# Fitting an antibody to the helices of a bacterial nucleotidyltransferase

A protein surface that mixes acids, bases and nonpolar side chains poses a chemical problem: a binder must cover the greasy parts while compensating polar groups for the water they lose. The target here, a bacterial nucleotidyltransferase, presented such a surface along its helices and adjoining loops. Every structure and binding effect described below was computed rather than measured.

Target sequence: MRPETLVRDYRAACDKLAAAMRKKDPSELERAGAIQYFELAFELGWKACKAKAEELGLTEVRSPRAALREAMAQKWIRDETRWLEMLEARNRMAHVYSAEQALEVFGRLADFSRALGQLAQALEGLAETK

Starting antibody Fv: VH: DVQLQESGPSLVKPSQTLSLTCSVTGDSITDYAWSWIRKFPGNRLEYMGYVFDPGFTYYNPSLKSRISITRDTSKNQYYLDLNSVTTEDTATYYCANLPDDYWGQGTLVTVSA VL: DIVLTQSPATLSVTPGNSVSLSCRASQSVLISLHWYQQKSHESPRLLIKFASLLESGIPSRFSGSGSGTDFTLSINSVETEDFGMYFCQQSFGKPKTFGGGTKLEIK

Co-folded model of the target and the binder:
Amino acid sequence: MRPETLVRDYRAACDKLAAAMRKKDPSELERAGAIQYFELAFELGWKACKAKAEELGLTEVRSPRAALREAMAQKWIRDETRWLEMLEARNRMAHVYSAEQALEVFGRLADFSRALGQLAQALEGLAETK
Amino acid sequence: DVQLQESGPSLVKPSQTLSLTCSVTGDSITDYAWSWIRKFPGNRLEYMGYVFDPGFTYYNPSLKSRISITRDTSKNQYYLDLNSVTTEDTATYYCANLPDDYWGQGTLVTVSA
Amino acid sequence: DIVLTQSPATLSVTPGNSVSLSCRASQSVLISLHWYQQKSHESPRLLIKFASLLESGIPSRFSGSGSGTDFTLSINSVETEDFGMYFCQQSFGKPKTFGGGTKLEIK
């Protein structure tokens, strides 16, 4: 998939998550939906980083962890600790934890949404400077 | 690139423990959940469980009294032990990381007297 | 367990034609439905994540749609390399479950 398409889809997923985080007093289903939008946005985000890295001739970005390292090196992200927390949450949620674990992840989604949006802005900025 | 390889016996007798090893190369196992999945004759796939850093595990309730999944980060390996097997445990066993789509080649284990 | 029912069980198609494969969940999995291909003597290969996200390296003739309980994998202009088994898999409920598969074969 072309990097421009991935970045656009990534922004759309980030916007869906941000909108979900503005919902006051969400239902259990709305919380589950927000978590799924986080999972989707995280996947699109690291894949967009991979595609941008490939445009730069970097071919060793083959995993979410490698994408995080490269995004830090390229200064596309600033908060490594938050991104490691997101990777942990993504890895935990990929295996479907208890309702209590889902609520814990939901409680962190506002901070995650902000970090995901910052990456979207950085990647969009790369397209503009070209 | 990440590669996974199953190893262990191809034949196990009923009532014994089926023990398999998954060897992982190309990345560390420390930051991911690592799963076992089996495919029965007739193409039915069953998710068996995972092990995750820091040692959290999940086992399919259908297997939880018989199954153990462990890891050894110094060897970059993780393991399946399935106790008290019967002929119904005959299947191809895969080690896998589902989120990143890494799979071993699969190993056929036959349970027969 | 969330049961995933795939239909049809077997689909015969002439290369160049398009097909759709169905996966129905016994209860909502929201968008946490994924599609795998498995060819003979190979491991499963992820095609589609989260109902519609095409995986890197997968040809654009593959697409996915649906949410909740009804999901579709579409293959536009089937090629000879596409024949094999297709499985849906859900990651919303415990345990994770797979559908029974659809065999795509040459007509």
């Amino acid at each position: 998939m072309r990097p421009e398409t991935l970045v656009r889809d990534y922004r759309a997923a980030c916007d869906k998550l941000a909108a979900a985080m503005r919902k006051k007093d969400p239902s259990e289903l709305e919380r589950a939906g927000a978590i799924q939008y986080f999972e989707l946005a995280f996947e699109l985000g690291w894949k967009a980083c991979k595609a941008k890295a490939e445009e730069l001739g970097l071919t060793e970005v083959r995993s979410p962890r490698a994408a995080l390292r490269e995004a830090m090196a390229q200064k596309w992200i600033r908060d490594e600790t938050r991104w490691l927390e997101m990777l942990e949450a993504r890895n935990r949620m990929a295996h479907v934890y208890s309702a209590e674990q889902a609520l814990e992840v939901f409680g962190r989604l506002a901070d995650f949404s902000r970090a995901l949006g910052q990456l979207a802005q950085a990647l969009e900025g790369l397209a503009e400077t070209k | 690139d990440v590669q996974l390889q199953e190893s262990g016996p191809s034949l196990v007798k009923p009532s014994q423990t089926l023990s398999l090893t998954c060897s992982v190369t190309g990345d560390s196992i420390t930051d991911y959940a690592w799963s076992w999945i089996r495919k029965f004759p007739g193409n039915r796939l069953e998710y068996m469980g995972y092990v995750f850093d820091p040692g959290f595990t999940y086992y399919n309730p259908s297997l939880k009294s018989r199954i153990s999944i462990t890891r050894d980060t110094s060897k970059n390996q993780y393991y399946l032990d399935l106790n008290s097997v019967t002929t119904e445990d005959t299947a191809t066993y895969y080690c896998a990381n589902l989120p990143d789509d890494y799979w071993g080649q699969g190993t056929l284990v036959t349970v027969s007297a | 367990d969330i049961v995933l029912t795939q239909s049809p069980a077997t689909l015969s198609v002439t290369p160049g034609n398009s097909v759709s494969l169905s996966c129905r969940a016994s209860q909502s999995v929201l968008i946490s439905l994924h599609w795998y291909q498995q060819k003979s003597h190979e491991s499963p290969r992820l095609l589609i994540k989260f109902a519609s996200l095409l995986e890197s390296g997968i040809p654009s003739r593959f697409s996915g749609s649906g949410s909740g309980t009804d999901f579709t994998l579409s293959i536009n202009s089937v090629e000879t390399e596409d024949f094999g088994m297709y499985f849906c898999q859900q990651s919303f409920g415990k345990p994770k479950t797979f559908g029974g598969g659809t065999k795509l074969e040459i007509k």

HC and LC mark the binder's heavy and light chains, each numbered sequentially. Each mutant was compared with the baseline, the best design up to that point.

## 1. HC P99A

The binder received HC P99A, and the predicted outcome for binding was no change. HC Pro99, in CDR-H3, had rested against target Ala94, whereas alanine only grazed target Arg90, Ala94 and His95. A new hydrogen bond from HC Tyr32 to target Arg65 may have offset the lost packing. The baseline stood.

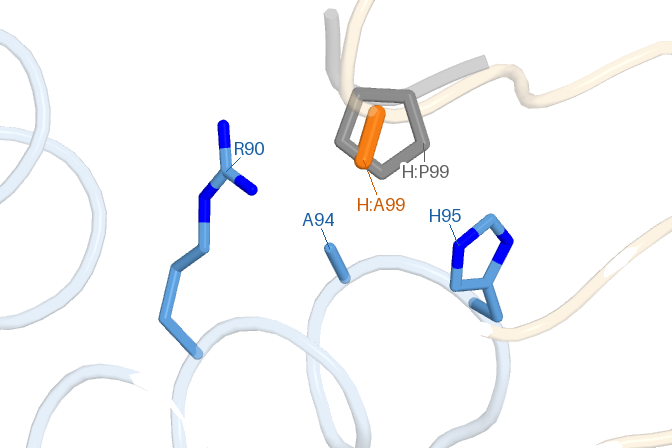
HC P99A near target Arg90, Ala94 and His95, with the old side chain gray, the new one orange and target residues blue. These views use one predicted model apiece and draw its polar contacts as dashes; the description keeps to bonds found in a majority of the models.

## 2. LC K96Y

When LC K96Y was introduced, the predicted complex was weaker. LC Lys96, in CDR-L3, had donated a hydrogen bond to the backbone of target Ala94. The mutant could not be placed reliably on the target, so poor accommodation of the rigid ring was only a conjecture. Lysine stayed.

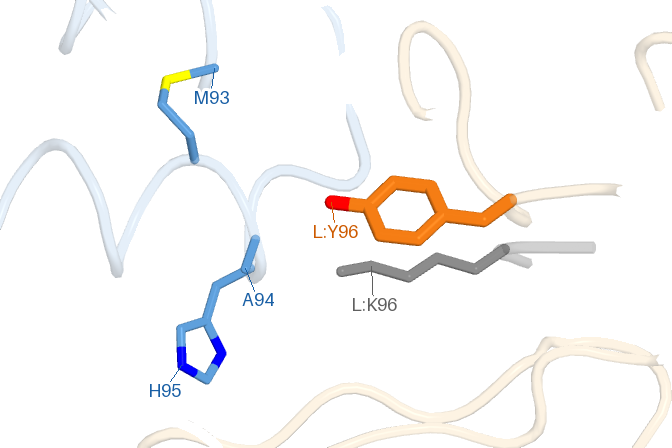
LC K96Y beside target Met93, Ala94 and His95.

## 3. HC A33Y

Relative to the baseline, HC A33Y made the modelled interaction stronger. The CDR-H1 alanine had reached only target His95, but tyrosine spread across Asn91, Arg92, His95 and Val96. HC Phe52 lost its contacts with target Asn91 and Arg92, and HC Asp31 its backbone hydrogen bond to Asn91. Meanwhile HC Tyr32 bonded to target Arg65, and LC Ile31 reached target Leu40.

The broad ring probably covered this polar patch better than the earlier arrangement had. This mutant became the baseline.

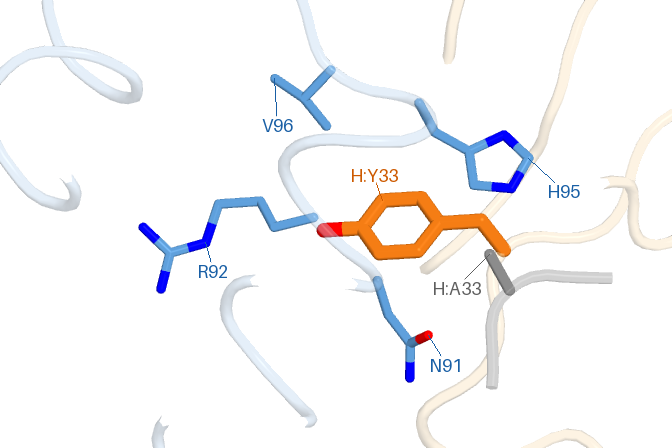
HC A33Y with target Asn91, Arg92, His95 and Val96.

## 4. HC P99A

On the new baseline, HC P99A amounted to a predicted downgrade. Both residues hydrogen-bonded to target Arg90 through the backbone, but alanine gave up proline's packing against target Ala94 and His95. The HC Asp1 salt bridge to target Arg62 and the HC Tyr32 bond to target Arg65 also disappeared. The cost of this replacement evidently depended on its surroundings, and proline was retained.

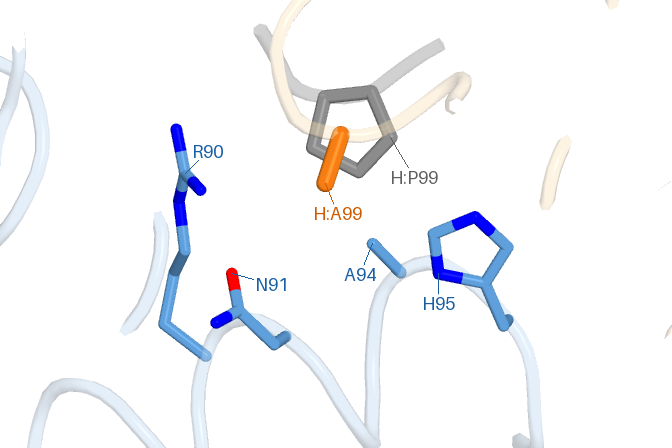
HC P99A with target Arg90, Asn91, Ala94 and His95.

## 5. HC D31L

HC D31L was expected to render the binder less potent at binding. HC Asp31 had by then only brushed target Arg65 and Asn91. Leucine leaned against Arg65, but hydrogen bonds were lost from HC Tyr32 to that arginine and from HC Pro99 to target Arg90. Nonpolar contact seemed a poor exchange for those bonds, and the baseline was unchanged.

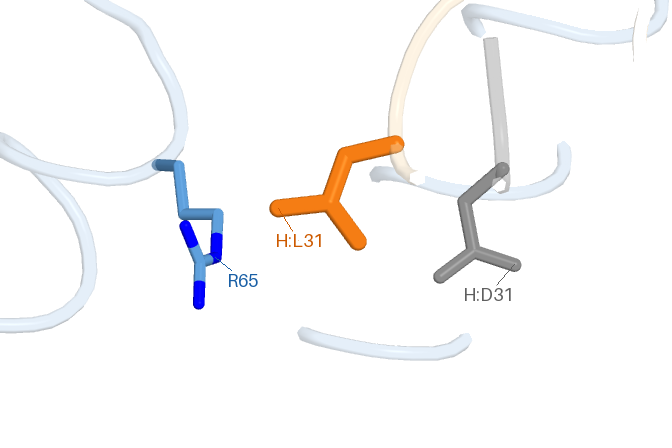
HC D31L next to target Arg65.

## 6. HC D31Q + HC Y102Q + LC I31K

For HC D31Q + HC Y102Q + LC I31K, the computation gave far weaker binding. HC Asp31 and HC Tyr102 had been marginal contacts, the latter near target Ser63. LC Ile31 had nestled against target Gln36, Tyr37 and Leu40, with a backbone hydrogen bond to Gln36.

No trustworthy binding geometry emerged for the mutant. Putting a charge into the isoleucine's partly nonpolar niche was a plausible cause, but no replacement was isolated. None was kept.

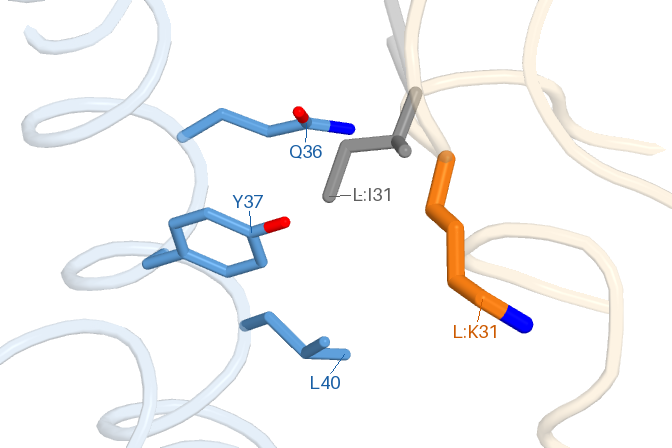
LC I31K with target Gln36, Tyr37 and Leu40.

## 7. LC K94Q

The binder was given LC K94Q, and the predicted outcome was an improvement. This CDR-L3 lysine had lain against target Tyr97 and hydrogen-bonded to its backbone. Glutamine merely skimmed target His95, Val96 and Tyr97, so direct contacts did not explain the gain. An unfavorable approach between LC Lys49 and target Lys47 also vanished, which may have helped. This mutant became the baseline.

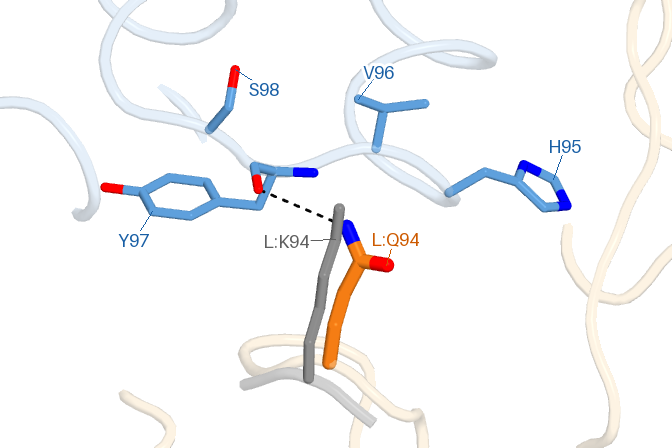
LC K94Q along target His95, Val96, Tyr97 and Ser98.

## 8. LC K96L

With LC K96L introduced, the modelled complex was about as tight as before. Lysine's hydrogen bonds to the backbone of target Ala94 and His95 gave way to a faint contact with Ala94, and HC Phe56 left target Val96. Those bonds may have done little more than repay the cost of stripping water from a charged amine. The baseline kept lysine.

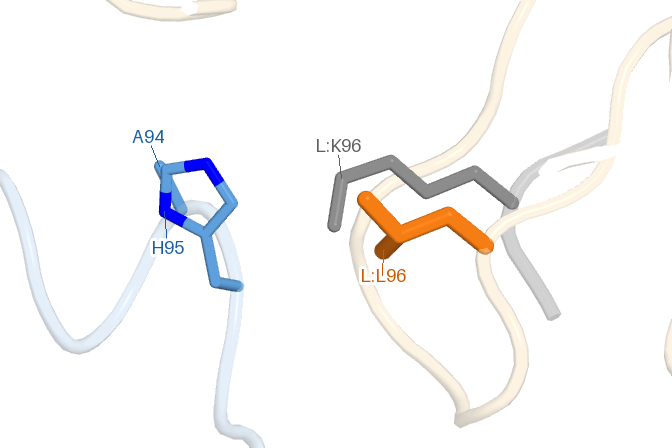
LC K96L near target Ala94 and His95.

## 9. HC F56D + HC P99A + LC K96L

Relative to the baseline, HC F56D + HC P99A + LC K96L strengthened the predicted interaction. In CDR-H2, HC Phe56 had touched target Val96, while aspartate found no lasting partner. HC Ala99 kept the backbone bond to target Arg90 and shifted its packing from Ala94 and His95 to Asn91. LC Leu96 settled against target His95 in place of lysine's hydrogen bonds, and HC Leu98 joined it there. Contact with target Val96 passed from HC Tyr33 to LC Gln94.

Repacking around His95 may have outweighed a new repulsion between LC Glu55 and target Glu43. Two of these replacements had failed to help alone, but HC F56D was never tested separately, so credit belonged to the combination. All three were carried forward.

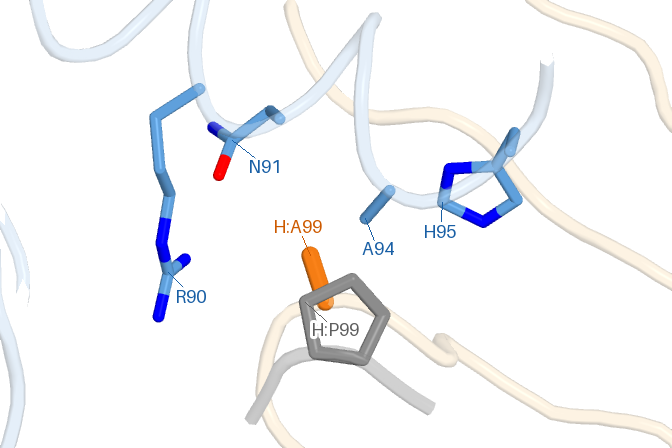
HC P99A with target Arg90, Asn91, Ala94 and His95.

## 10. HC S35H + LC F50A + LC F92Y

HC S35H + LC F50A + LC F92Y came out as a downgrade to predicted binding. HC Ser35 had grazed target His95, and its histidine successor made no stable contact. LC Phe50 had covered target Glu39 and Glu43, whereas alanine touched Gln36. LC Tyr92 kept phenylalanine's contact with target Tyr97 but lost Ala32.

Reduced aromatic coverage of the helices may have mattered, although the binder also sat differently, which obscured individual effects. The baseline stood.

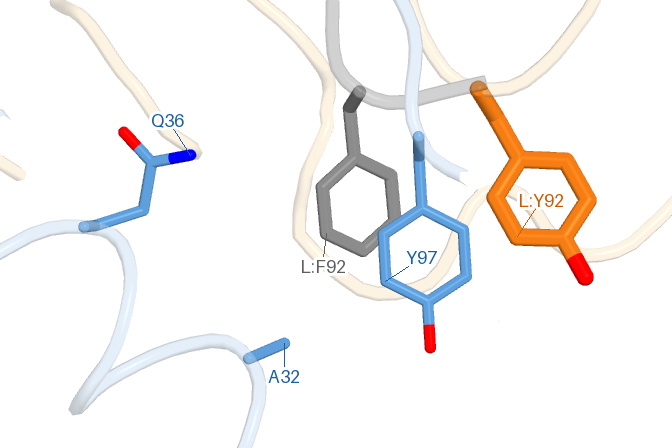
LC F92Y with target Ala32, Gln36 and Tyr97.

## 11. LC L54Y

LC L54Y was predicted to leave the binder about equally potent at binding. This CDR-L2 leucine had scarcely reached target Lys47, and tyrosine added only a glancing contact with target Met1. The position was probably too peripheral for a larger ring to help. Leucine stayed.

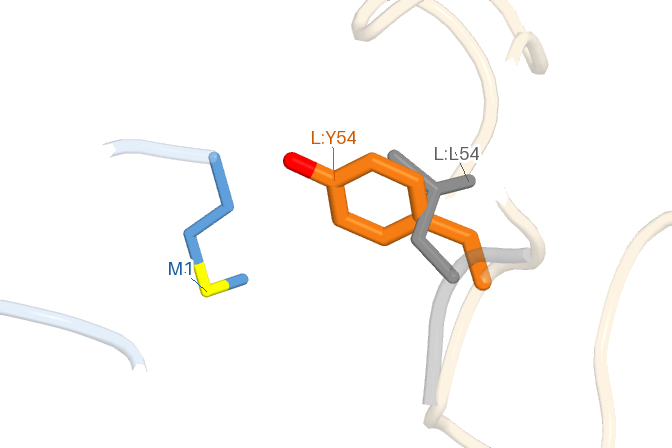
LC L54Y near target Met1.

## 12. HC Y33R

The computed result for HC Y33R was essentially unaltered binding. Arginine retained tyrosine's contacts with target Arg92 and His95, lost Asn91, and formed a salt bridge with target Glu88. It also brought positive charge close to Arg92, while HC Leu98 slipped off His95. Gains and losses apparently cancelled, and tyrosine remained.

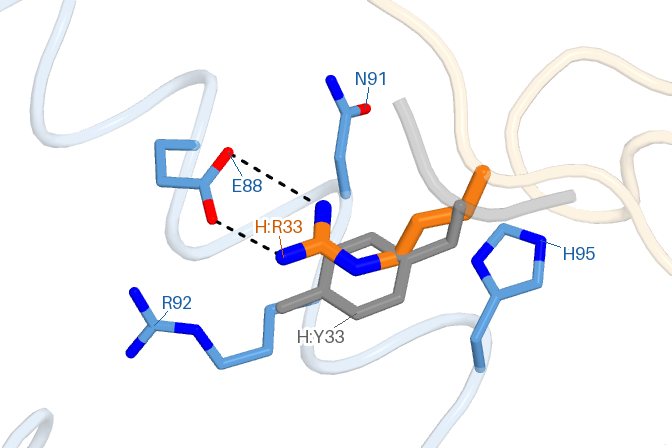
HC Y33R among target Glu88, Asn91, Arg92 and His95.

## 13. LC L30K

The replacement LC L30K was made, and the predicted outcome was a steep decline. The CDR-L1 leucine had fitted against target Leu29, Ala32 and Gln36, but lysine retained only Gln36. A charged, flexible side chain was presumably ill suited to covering this hydrophobic patch. The mutant was discarded.

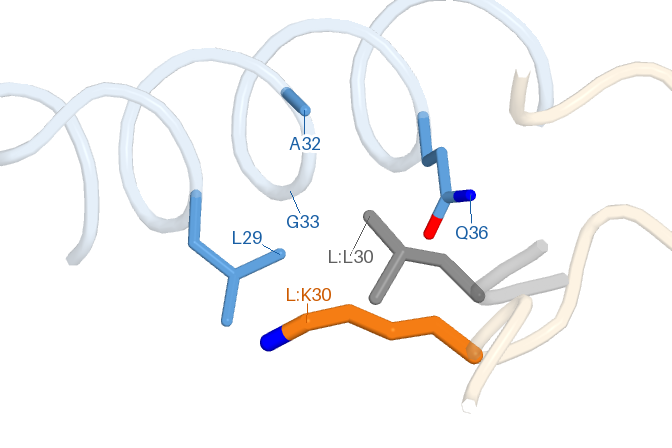
LC L30K against target Leu29, Ala32, Gly33 and Gln36.

## 14. LC V29I + LC S32Q + LC L96S

When LC V29I + LC S32Q + LC L96S was introduced, the modelled complex was weaker. Target Gln36 lost its hydrogen bonds to the LC Val29 backbone and to LC Ser32. LC Ile29 hardly reached it, while LC Gln32 lay against it and bonded to target Glu39. LC Ser96 surrendered most of leucine's contact with target His95, and LC Phe92 left target Ala32. Any of these losses could have contributed, and the baseline stood.

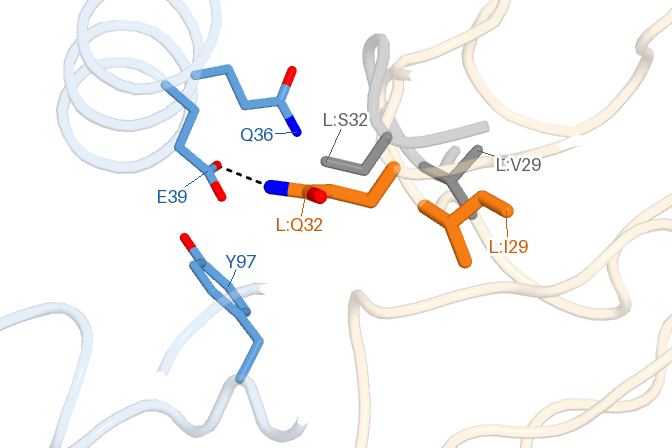
LC S32Q + LC V29I with target Gln36, Glu39 and Tyr97.

## 15. LC S32G

Relative to the baseline, LC S32G made the predicted interaction stronger. Serine's hydrogen bond to target Gln36 was lost, and glycine made only slight contact there. Elsewhere, HC Tyr33 gained a hydrogen bond to target Arg92. Removing the side chain may have let the binder settle better, though the local contacts did not explain the gain. The replacement was kept.

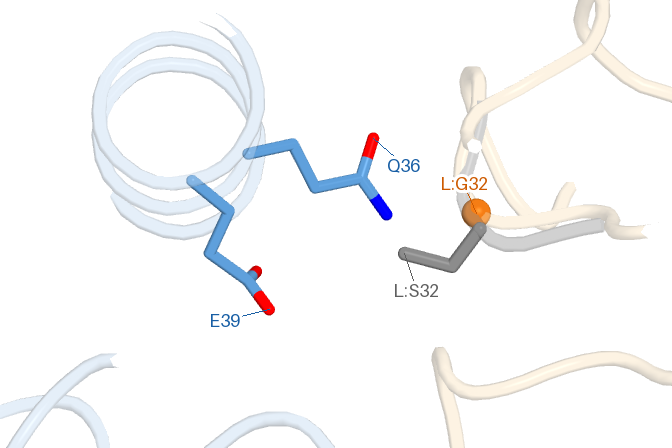
LC S32G beside target Gln36 and Glu39.

## The resulting design

The best design carried HC A33Y + HC F56D + HC P99A + LC S32G + LC K94Q + LC K96L. It was predicted to bind far better than the starting antibody, with a confidently modelled interface.

Final sequence: VH: DVQLQESGPSLVKPSQTLSLTCSVTGDSITDYYWSWIRKFPGNRLEYMGYVFDPGDTYYNPSLKSRISITRDTSKNQYYLDLNSVTTEDTATYYCANLADDYWGQGTLVTVSA VL: DIVLTQSPATLSVTPGNSVSLSCRASQSVLIGLHWYQQKSHESPRLLIKFASLLESGIPSRFSGSGSGTDFTLSINSVETEDFGMYFCQQSFGQPLTFGGGTKLEIK

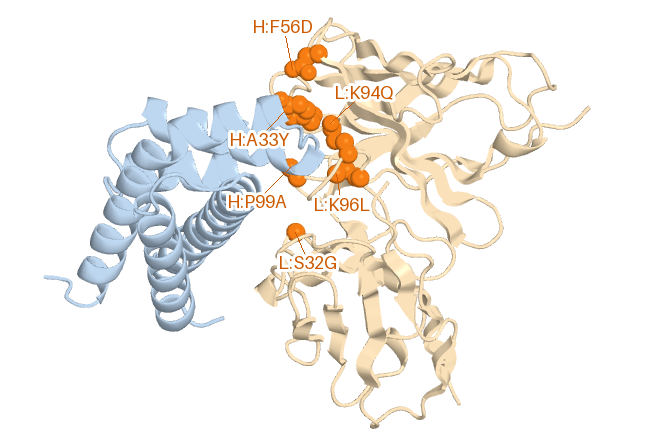
The whole final complex, with the target pale blue, the binder pale orange and side chains differing from the start as orange spheres.

## What the target asked of a binder

Around target Asn91, Arg92 and His95, the predictions favored a large side chain capable of hydrogen bonding at HC position 33: tyrosine beat alanine, and arginine roughly matched it. HC Leu98 and LC Leu96 enclosed His95, though the latter and HC Ala99 were favored only in combination with HC Asp56. Glutamine was preferred to lysine at LC position 94.

Along the helices, the predictions favored nonpolar cover, most clearly LC Leu30 over target Leu29 and Ala32. LC Phe92 shared that patch, while LC Phe50 and LC Leu53 covered target Leu40 and Glu43. Target Gln36 was held by backbone hydrogen bonds from LC Val29 and LC Ile31, with glycine favored at nearby LC position 32. Salt bridges, never tested directly, joined HC Asp100 to target Arg90, HC Asp1 to target Arg62, LC Lys49 to target Glu43, and LC Glu55 to target Lys47.

The predictions argued against lysine at LC position 30, tyrosine at LC position 96 and leucine at HC position 31. Less certainly, they discouraged adding charge at LC position 31 or removing the ring of LC Phe50.